Q: What is the target, and where does the binder sit?

A: It is a bacterial acyl carrier protein from the Terrabacteria group. The binder, a nanobody, covers a largely helical patch and neighbouring loops.

Q: The target sequence is: MVFEKVKEIIAEELGIELDEIKMESDLTDDLGADSLDAIELIMEVESQFDVEIADSEATKIKAVSDIVEYLIAQGK

The starting nanobody is: QVQLQESGGGLVQAGGSLRLSCAASGYTASIAVMGWYRQAPGKEREFVAAIRRDGSANYADSVKGRFTISRDNAKNTVYLQMNSLKPEDTAVYYCAAVTIEGDDIYDYWGQGTQVTVSS

A model of the two together, with the target as the first chain:
């Protein structure tokens, strides 16, 4: 559920296919996100899951799994 | 694969404190998040608190400032210190653990421990 929604967000924001996205995928190195992509992705995650991701947490996000773990830890 | 054992529930007067414990055993290496949920009679189960491997913790608004989650990584055990308890905190408290194994997420639940707060 959380992973499936996160994949949909990433696919839409980066313009890539769902099957390119794995839990271990690095947003930059594997999926090609730049700095602006990362900001927009975090904002969309915040919107769809109704969370606020503090800057200190946002800087820790490198892989898809980091987003998924954060959301699970928020009770989502 | 993961078994969770809760302890520490009971009856306490309003304003009192309790400390819940949850020990994880089995295949614990993939546990990403451990936490607590609660369910009062006639209500849906609700999130209480969770903690990640790095010790970062998160709380439901209703318990912030009163409850503290902590973990002992060596024992794969989490604790919920519940202070300033209110009758509204009365519920069965369930320990939860979430594993991430490749692209798969698995949820594991304890059997629950009753917490009753008398007015």
């Amino acid at each position: 559920m959380v992973f499936e929604k996160v994949k949909e967000i990433i696919a839409e924001e980066l313009g890539i296919e769902l099957d390119e996205i794995k839990m271990e995928s690095d947003l930059t190195d594997d999926l090609g996100a730049d700095s602006l992509d990362a900001i927009e992705l975090i904002m969309e995650v915040e919107s769809q899951f109704d969370v606020e991701i503090a800057d200190s947490e946002a800087t820790k996000i490198k892989a898809v799994s980091d987003i998924v773990e954060y959301l699970i830890a928020q009770g989502k | 694969q993961v078994q969770l054992q809760e302890s520490g529930g009971g009856l306490v007067q309003a304003g009192g404190s309790l400390r819940l414990s949850c020990a994880a055993s089995g295949y614990t290496a993939s546990i990403a998040v451990m936490g607590w949920y609660r369910q009062a009679p006639g209500k849906e189960r609700e999130f209480v608190a969770a903690i990640r491997r790095d010790g970062s913790a998160n709380y439901a608004d209703s318990v912030k400032g009163r409850f503290t989650i902590s973990r002992d990584n060596a024992k794969n055990t989490v604790y919920l210190q519940m202070n300033s308890l209110k009758p509204e905190d009365t519920a069965v408290y369930y320990c939860a653990a979430v594993t991430i194994e490749g692209d798969d997420i698995y949820d594991y639940w304890g059997q629950g421990t009753q917490v009753t707060v008398s007015s």

How is each candidate judged?

A: It is compared with the running best. Structures and outcomes alike are computed predictions, and no assay stands behind them. Numbering is sequential along each chain and follows no antibody scheme.

Q: What does R52->V do?

A: The binder's R52, in CDR2, forms a salt bridge with target E57 and rests against A73. With valine, predicted affinity falls sharply. V52 only grazes target E69 and A73, although binder N58 gains contact with A73. The likely cost is losing a polar link to this acidic patch with nothing in its place.

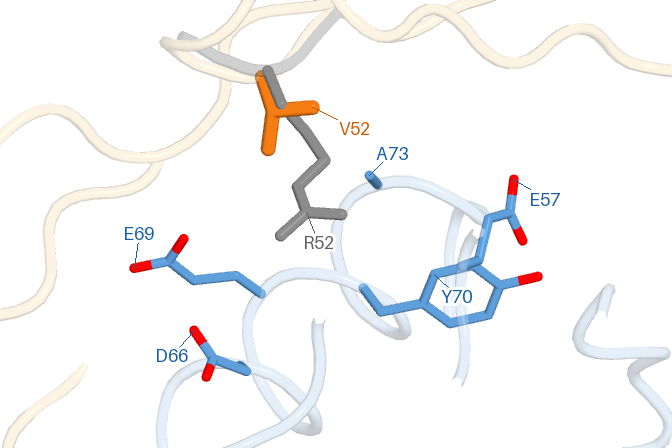
R52->V near target E57, E69 and A73, with the old side chain gray, the new one orange and target residues blue. Throughout, dashed lines are the polar contacts of just the one model drawn; the discussion ignores those that don't recur across predictions.

Q: What about R53->K + D103->L?

A: Binder R53, in CDR2, just brushes target E69. D103, in CDR3, lies against target F3 and K22 and hydrogen-bonds to the M23 backbone. The pair brings a large decrease in predicted affinity. No reliable binding pose emerges, and this candidate alone cannot separate the two effects.

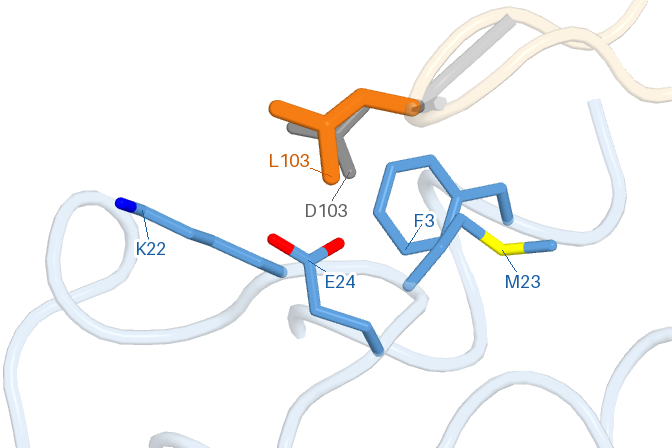
D103->L beside target F3, K22, M23 and E24.

Q: And R52->K?

A: This replaces the arginine that pairs with target E57 and touches A73. Predicted affinity is essentially unchanged. Lysine keeps both contacts, while binder N58 adds packing and a hydrogen bond to the A73 backbone. One long, positive side chain seems to stand in for another. The starting design remains the running best.

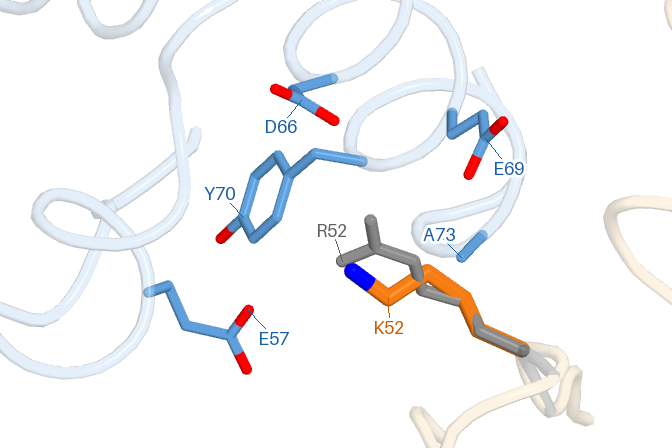
R52->K among target E57, E69 and A73.

Q: How does D103->Y fare?

A: The aspartate touches target F3 and K22 and bonds to the M23 backbone. Predicted affinity decreases steeply with tyrosine, and the binder cannot be placed with confidence. A bulky ring is probably a poor substitute for a compact carboxylate, which readily accepts a hydrogen bond from a backbone NH.

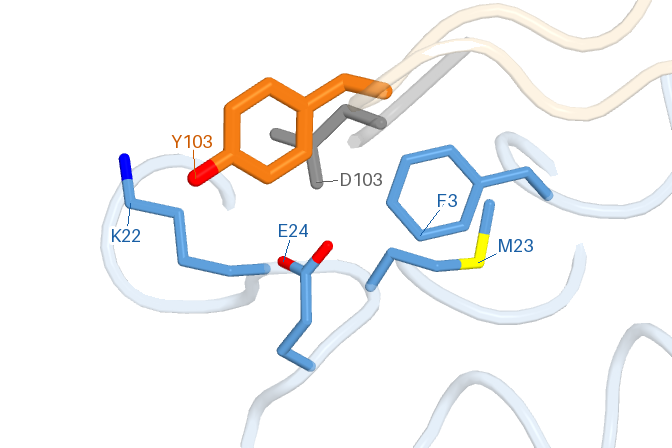
D103->Y with target F3, K22, M23 and E24.

Q: What happens with D103->Q?

A: The same aspartate contacts with target F3, K22 and M23 are at stake. Predicted affinity falls, though less than with tyrosine. Glutamine keeps the M23 backbone bond, touches K22 and M23 and hydrogen-bonds to target E24, but loses F3. Its amide apparently does part of the job, while its extra length or missing charge may suit the site less well.

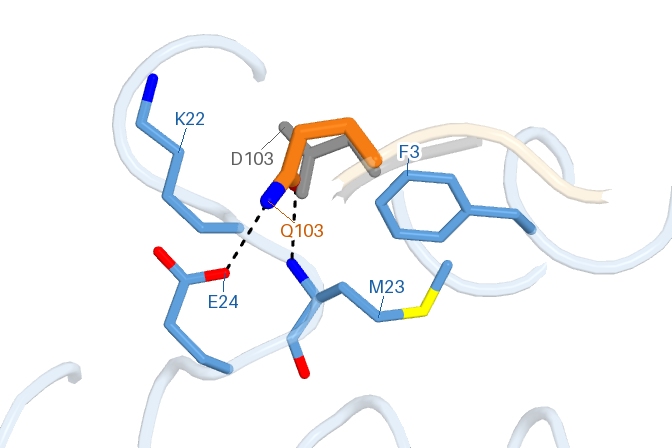
D103->Q next to target F3, K22, M23 and E24.

Q: And D103->K?

A: This reverses the charge of the residue lying against target F3, K22 and the M23 backbone. There is a large fall in predicted affinity, with no dependable pose. Lysine's ammonium group cannot accept a hydrogen bond, and target K22 may repel it.

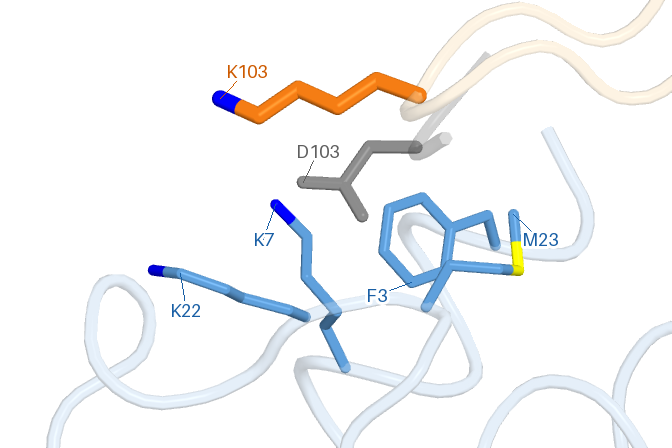
D103->K near target F3, K7, K22 and M23.

Q: What does D103->L do by itself?

A: Again the aspartate starts out touching target F3 and K22 and bonded to M23. Predicted affinity falls heavily, and the pose becomes uncertain. Leucine is branched like aspartate but nonpolar, which suggests that shape is not enough here. This replacement could account for the earlier paired result, leaving the effect of R53->K unknown.

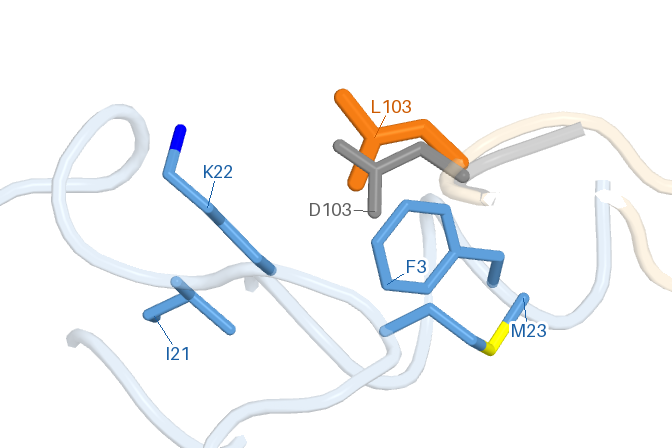
D103->L among target F3, I21, K22 and M23.

Q: How about V33->Y + R52->N?

A: Binder V33, in CDR1, sits against target I72 and A73, while R52 pairs with E57 and touches A73. Together the replacements decrease predicted affinity greatly. No trustworthy arrangement is found. Tyrosine may crowd the helix, or asparagine may be too short to reach the acidic residues, but neither change is isolated.

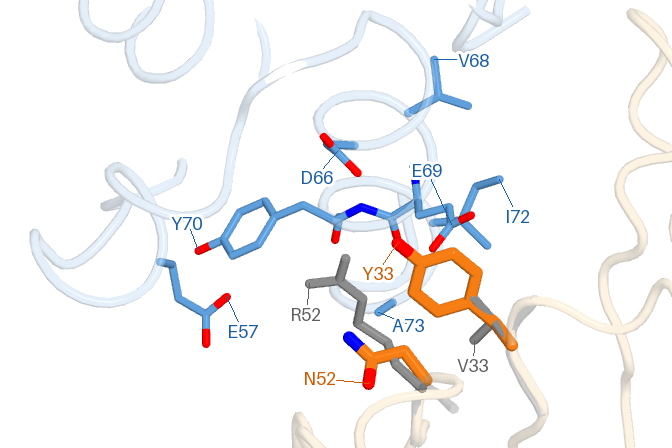
V33->Y + R52->N laid onto the earlier design's pose, near target E57, E69, I72 and A73.

Q: And V33->Y + D103->G?

A: The valine covers target I72 and A73, and the aspartate meets F3, K22 and the M23 backbone. Predicted affinity falls far below that of the running best, and the binder has no settled position. Added bulk at 33 and a missing side chain at 103 are both plausible causes.

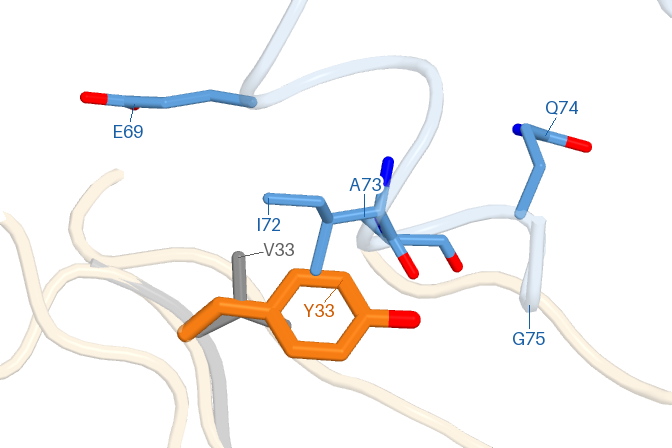
V33->Y laid onto the earlier design's pose, beside target E69, I72 and A73.

Q: What comes of R52->H?

A: The arginine bridges to target E57 and leans on A73. With histidine, predicted affinity rises, and this candidate becomes the running best. H52 lies against target E69 and hydrogen-bonds to it. Binder R53 now forms a salt bridge with E69, and N58 gains packing and a hydrogen bond to the A73 backbone. The compact polar ring probably lets CDR2 settle around E69, outweighing a new close approach between the negative charges of binder D54 and target E57.

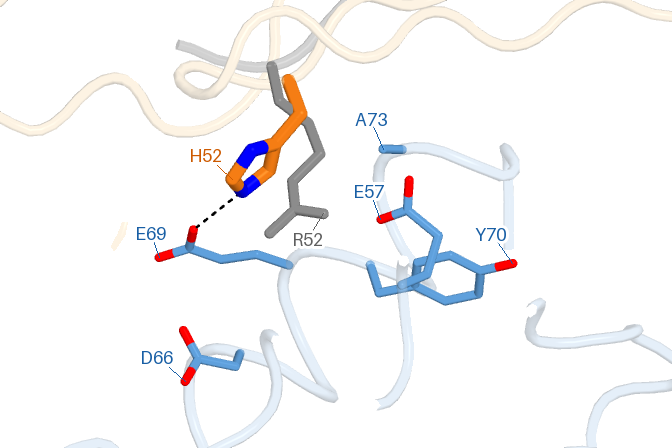
R52->H with target E57, E69 and A73.

Q: With H52 carried forward, what does R53->N + G102->F do?

A: R53 has its salt bridge to target E69, and G102, in CDR3, only skims target M23. Predicted affinity decreases sharply. There is no reliable pose to inspect, so the cause could be the lost charge, a large ring replacing a flexible glycine, or both.

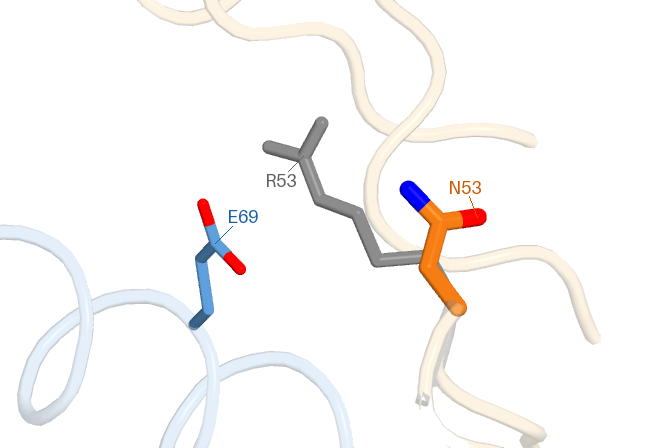
R53->N laid onto the earlier design's pose, with target E69.

Q: And R53->N alone?

A: Only the arginine paired with target E69 changes. The fall in predicted affinity is again large, and the placement again doubtful, so G102->F is not needed to produce such a loss. A short, neutral asparagine presumably cannot replace the reach and charge of arginine.

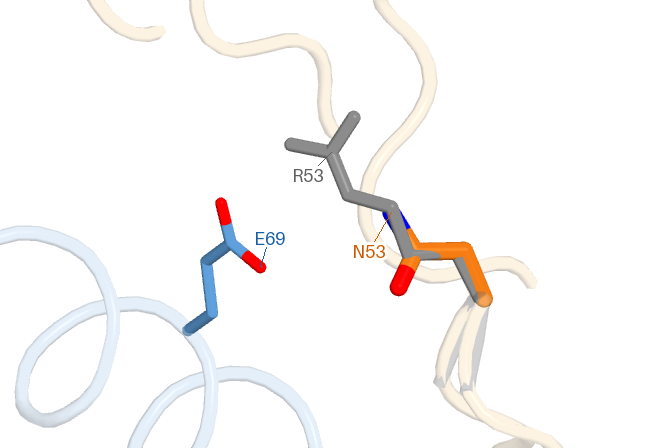
R53->N and target E69, with the variant laid onto the earlier design's pose.

Q: What about R53->Y?

A: This also replaces the salt-bridge partner of target E69. Predicted affinity falls by a wide margin. Y53 makes no consistent contact with the target, suggesting that a large side chain is of little use here without the positive charge.

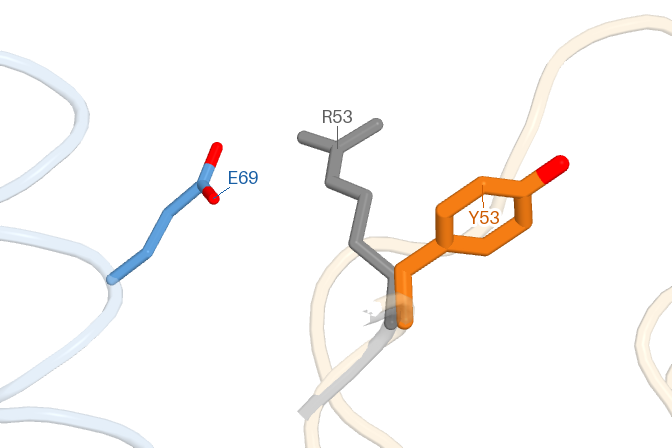
R53->Y shown with target E69.

Q: How does H52->G + D103->S turn out?

A: H52 touches and hydrogen-bonds to target E69, while D103 holds the M23 backbone beside F3 and K22. A steep decrease in predicted affinity follows, with no convincing pose. Glycine has no side chain to offer E69, and serine may be too short to reach M23, but their shares cannot be separated.

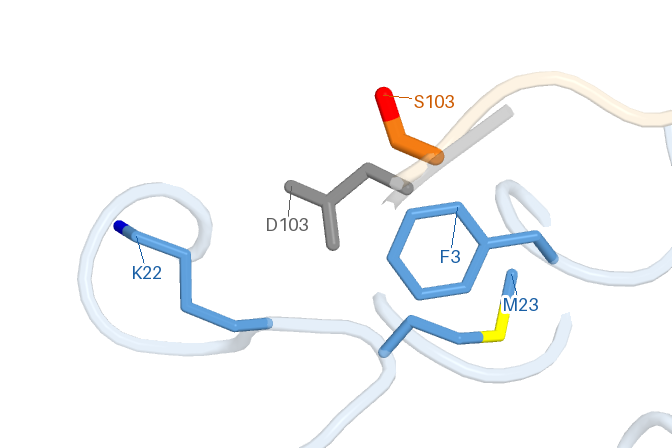
D103->S near target F3, K22 and M23.

Q: And H52->Y?

A: The histidine ring rests on target E69 and bonds to it. With tyrosine, predicted affinity falls greatly, and the complex cannot be modelled confidently. Tyrosine is also aromatic and can donate a hydrogen bond, but it is longer, so its hydroxyl may overshoot or its ring may crowd the helix.

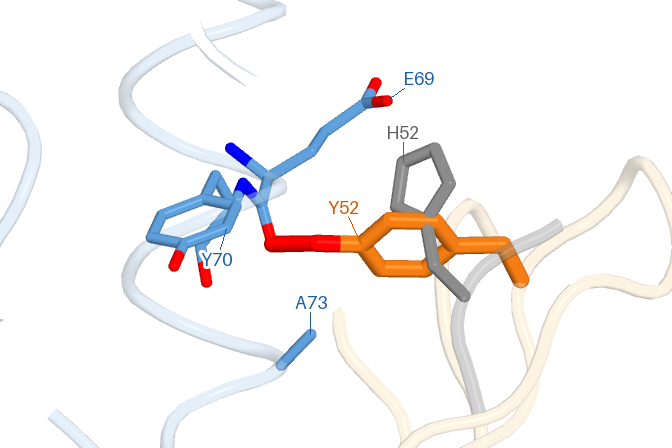
H52->Y beside target E69, Y70 and A73.

Q: What does A32->G + N58->G do?

A: Binder A32, in CDR1, touches target E69. N58, in CDR2, lies against target A73 and Q74, hydrogen-bonding to Q74 and the A73 backbone. Predicted affinity increases, and both replacements join the running best.

G32 hardly reaches E69, while G58 makes a backbone-to-backbone hydrogen bond with A73. Elsewhere, binder A57 gains a backbone hydrogen bond to target Q74, V33 reaches target E69, and I100 reaches target S65. The like-charge approach between binder D54 and target E57 disappears. Removing side chains may let the binder seat more closely, though neither glycine can be credited alone.

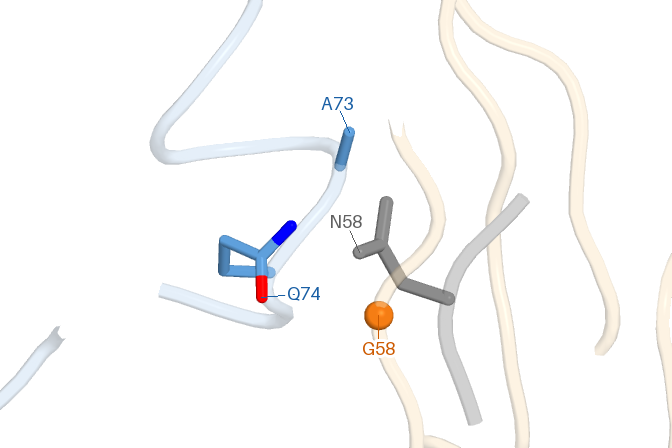
N58->G next to target A73 and Q74.

Q: Which design is best overall?

A: The one carrying A32->G + R52->H + N58->G. Its predicted affinity is higher than that of the start, and its interface is modelled with confidence. Its sequence is: QVQLQESGGGLVQAGGSLRLSCAASGYTASIGVMGWYRQAPGKEREFVAAIHRDGSAGYADSVKGRFTISRDNAKNTVYLQMNSLKPEDTAVYYCAAVTIEGDDIYDYWGQGTQVTVSS

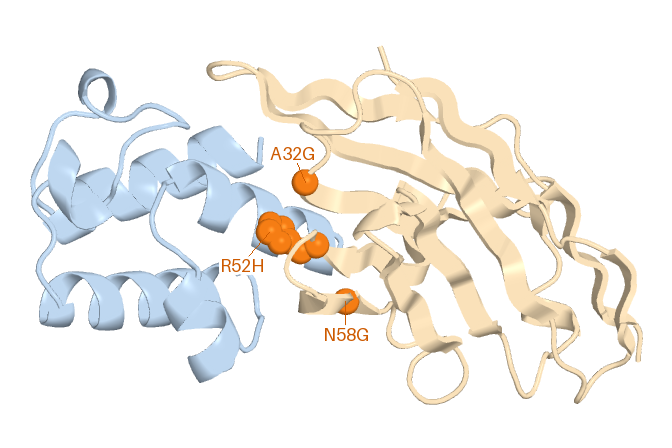
The whole final complex, with the target pale blue, the binder pale orange and the side chains that differ from the start as orange spheres.

Q: So what does this target want from a binder?

A: The predictions favor surrounding target E69 with a compact hydrogen-bonding histidine at binder position 52 and a positive arginine at 53. Arginine or lysine at 52 can pair with target E57 instead, at lower predicted affinity. At binder position 103 they favor aspartate, bonded to the target's M23 backbone beside F3 and K22, despite the nearby negative charge of E24.

Nonpolar binder residues supply much of the remaining modelled contact. V33, A50, V98, I100 and I105 cover target M23, V68, I72 and A73, and framework F47 meets target Q74 and G75, although none of these is varied alone. Glycines at 32 and 58 are favored as a pair, with the CDR2 backbone bonding to the end of the target helix.

The predictions argue against valine or tyrosine at 52, asparagine or tyrosine at 53, and aromatic, nonpolar or positive side chains at 103, where even glutamine has a cost. Every candidate that introduces tyrosine or phenylalanine shows a large fall in predicted affinity, though some carry a second replacement, so this site appears to prefer a close fit and well-placed polar groups to added bulk.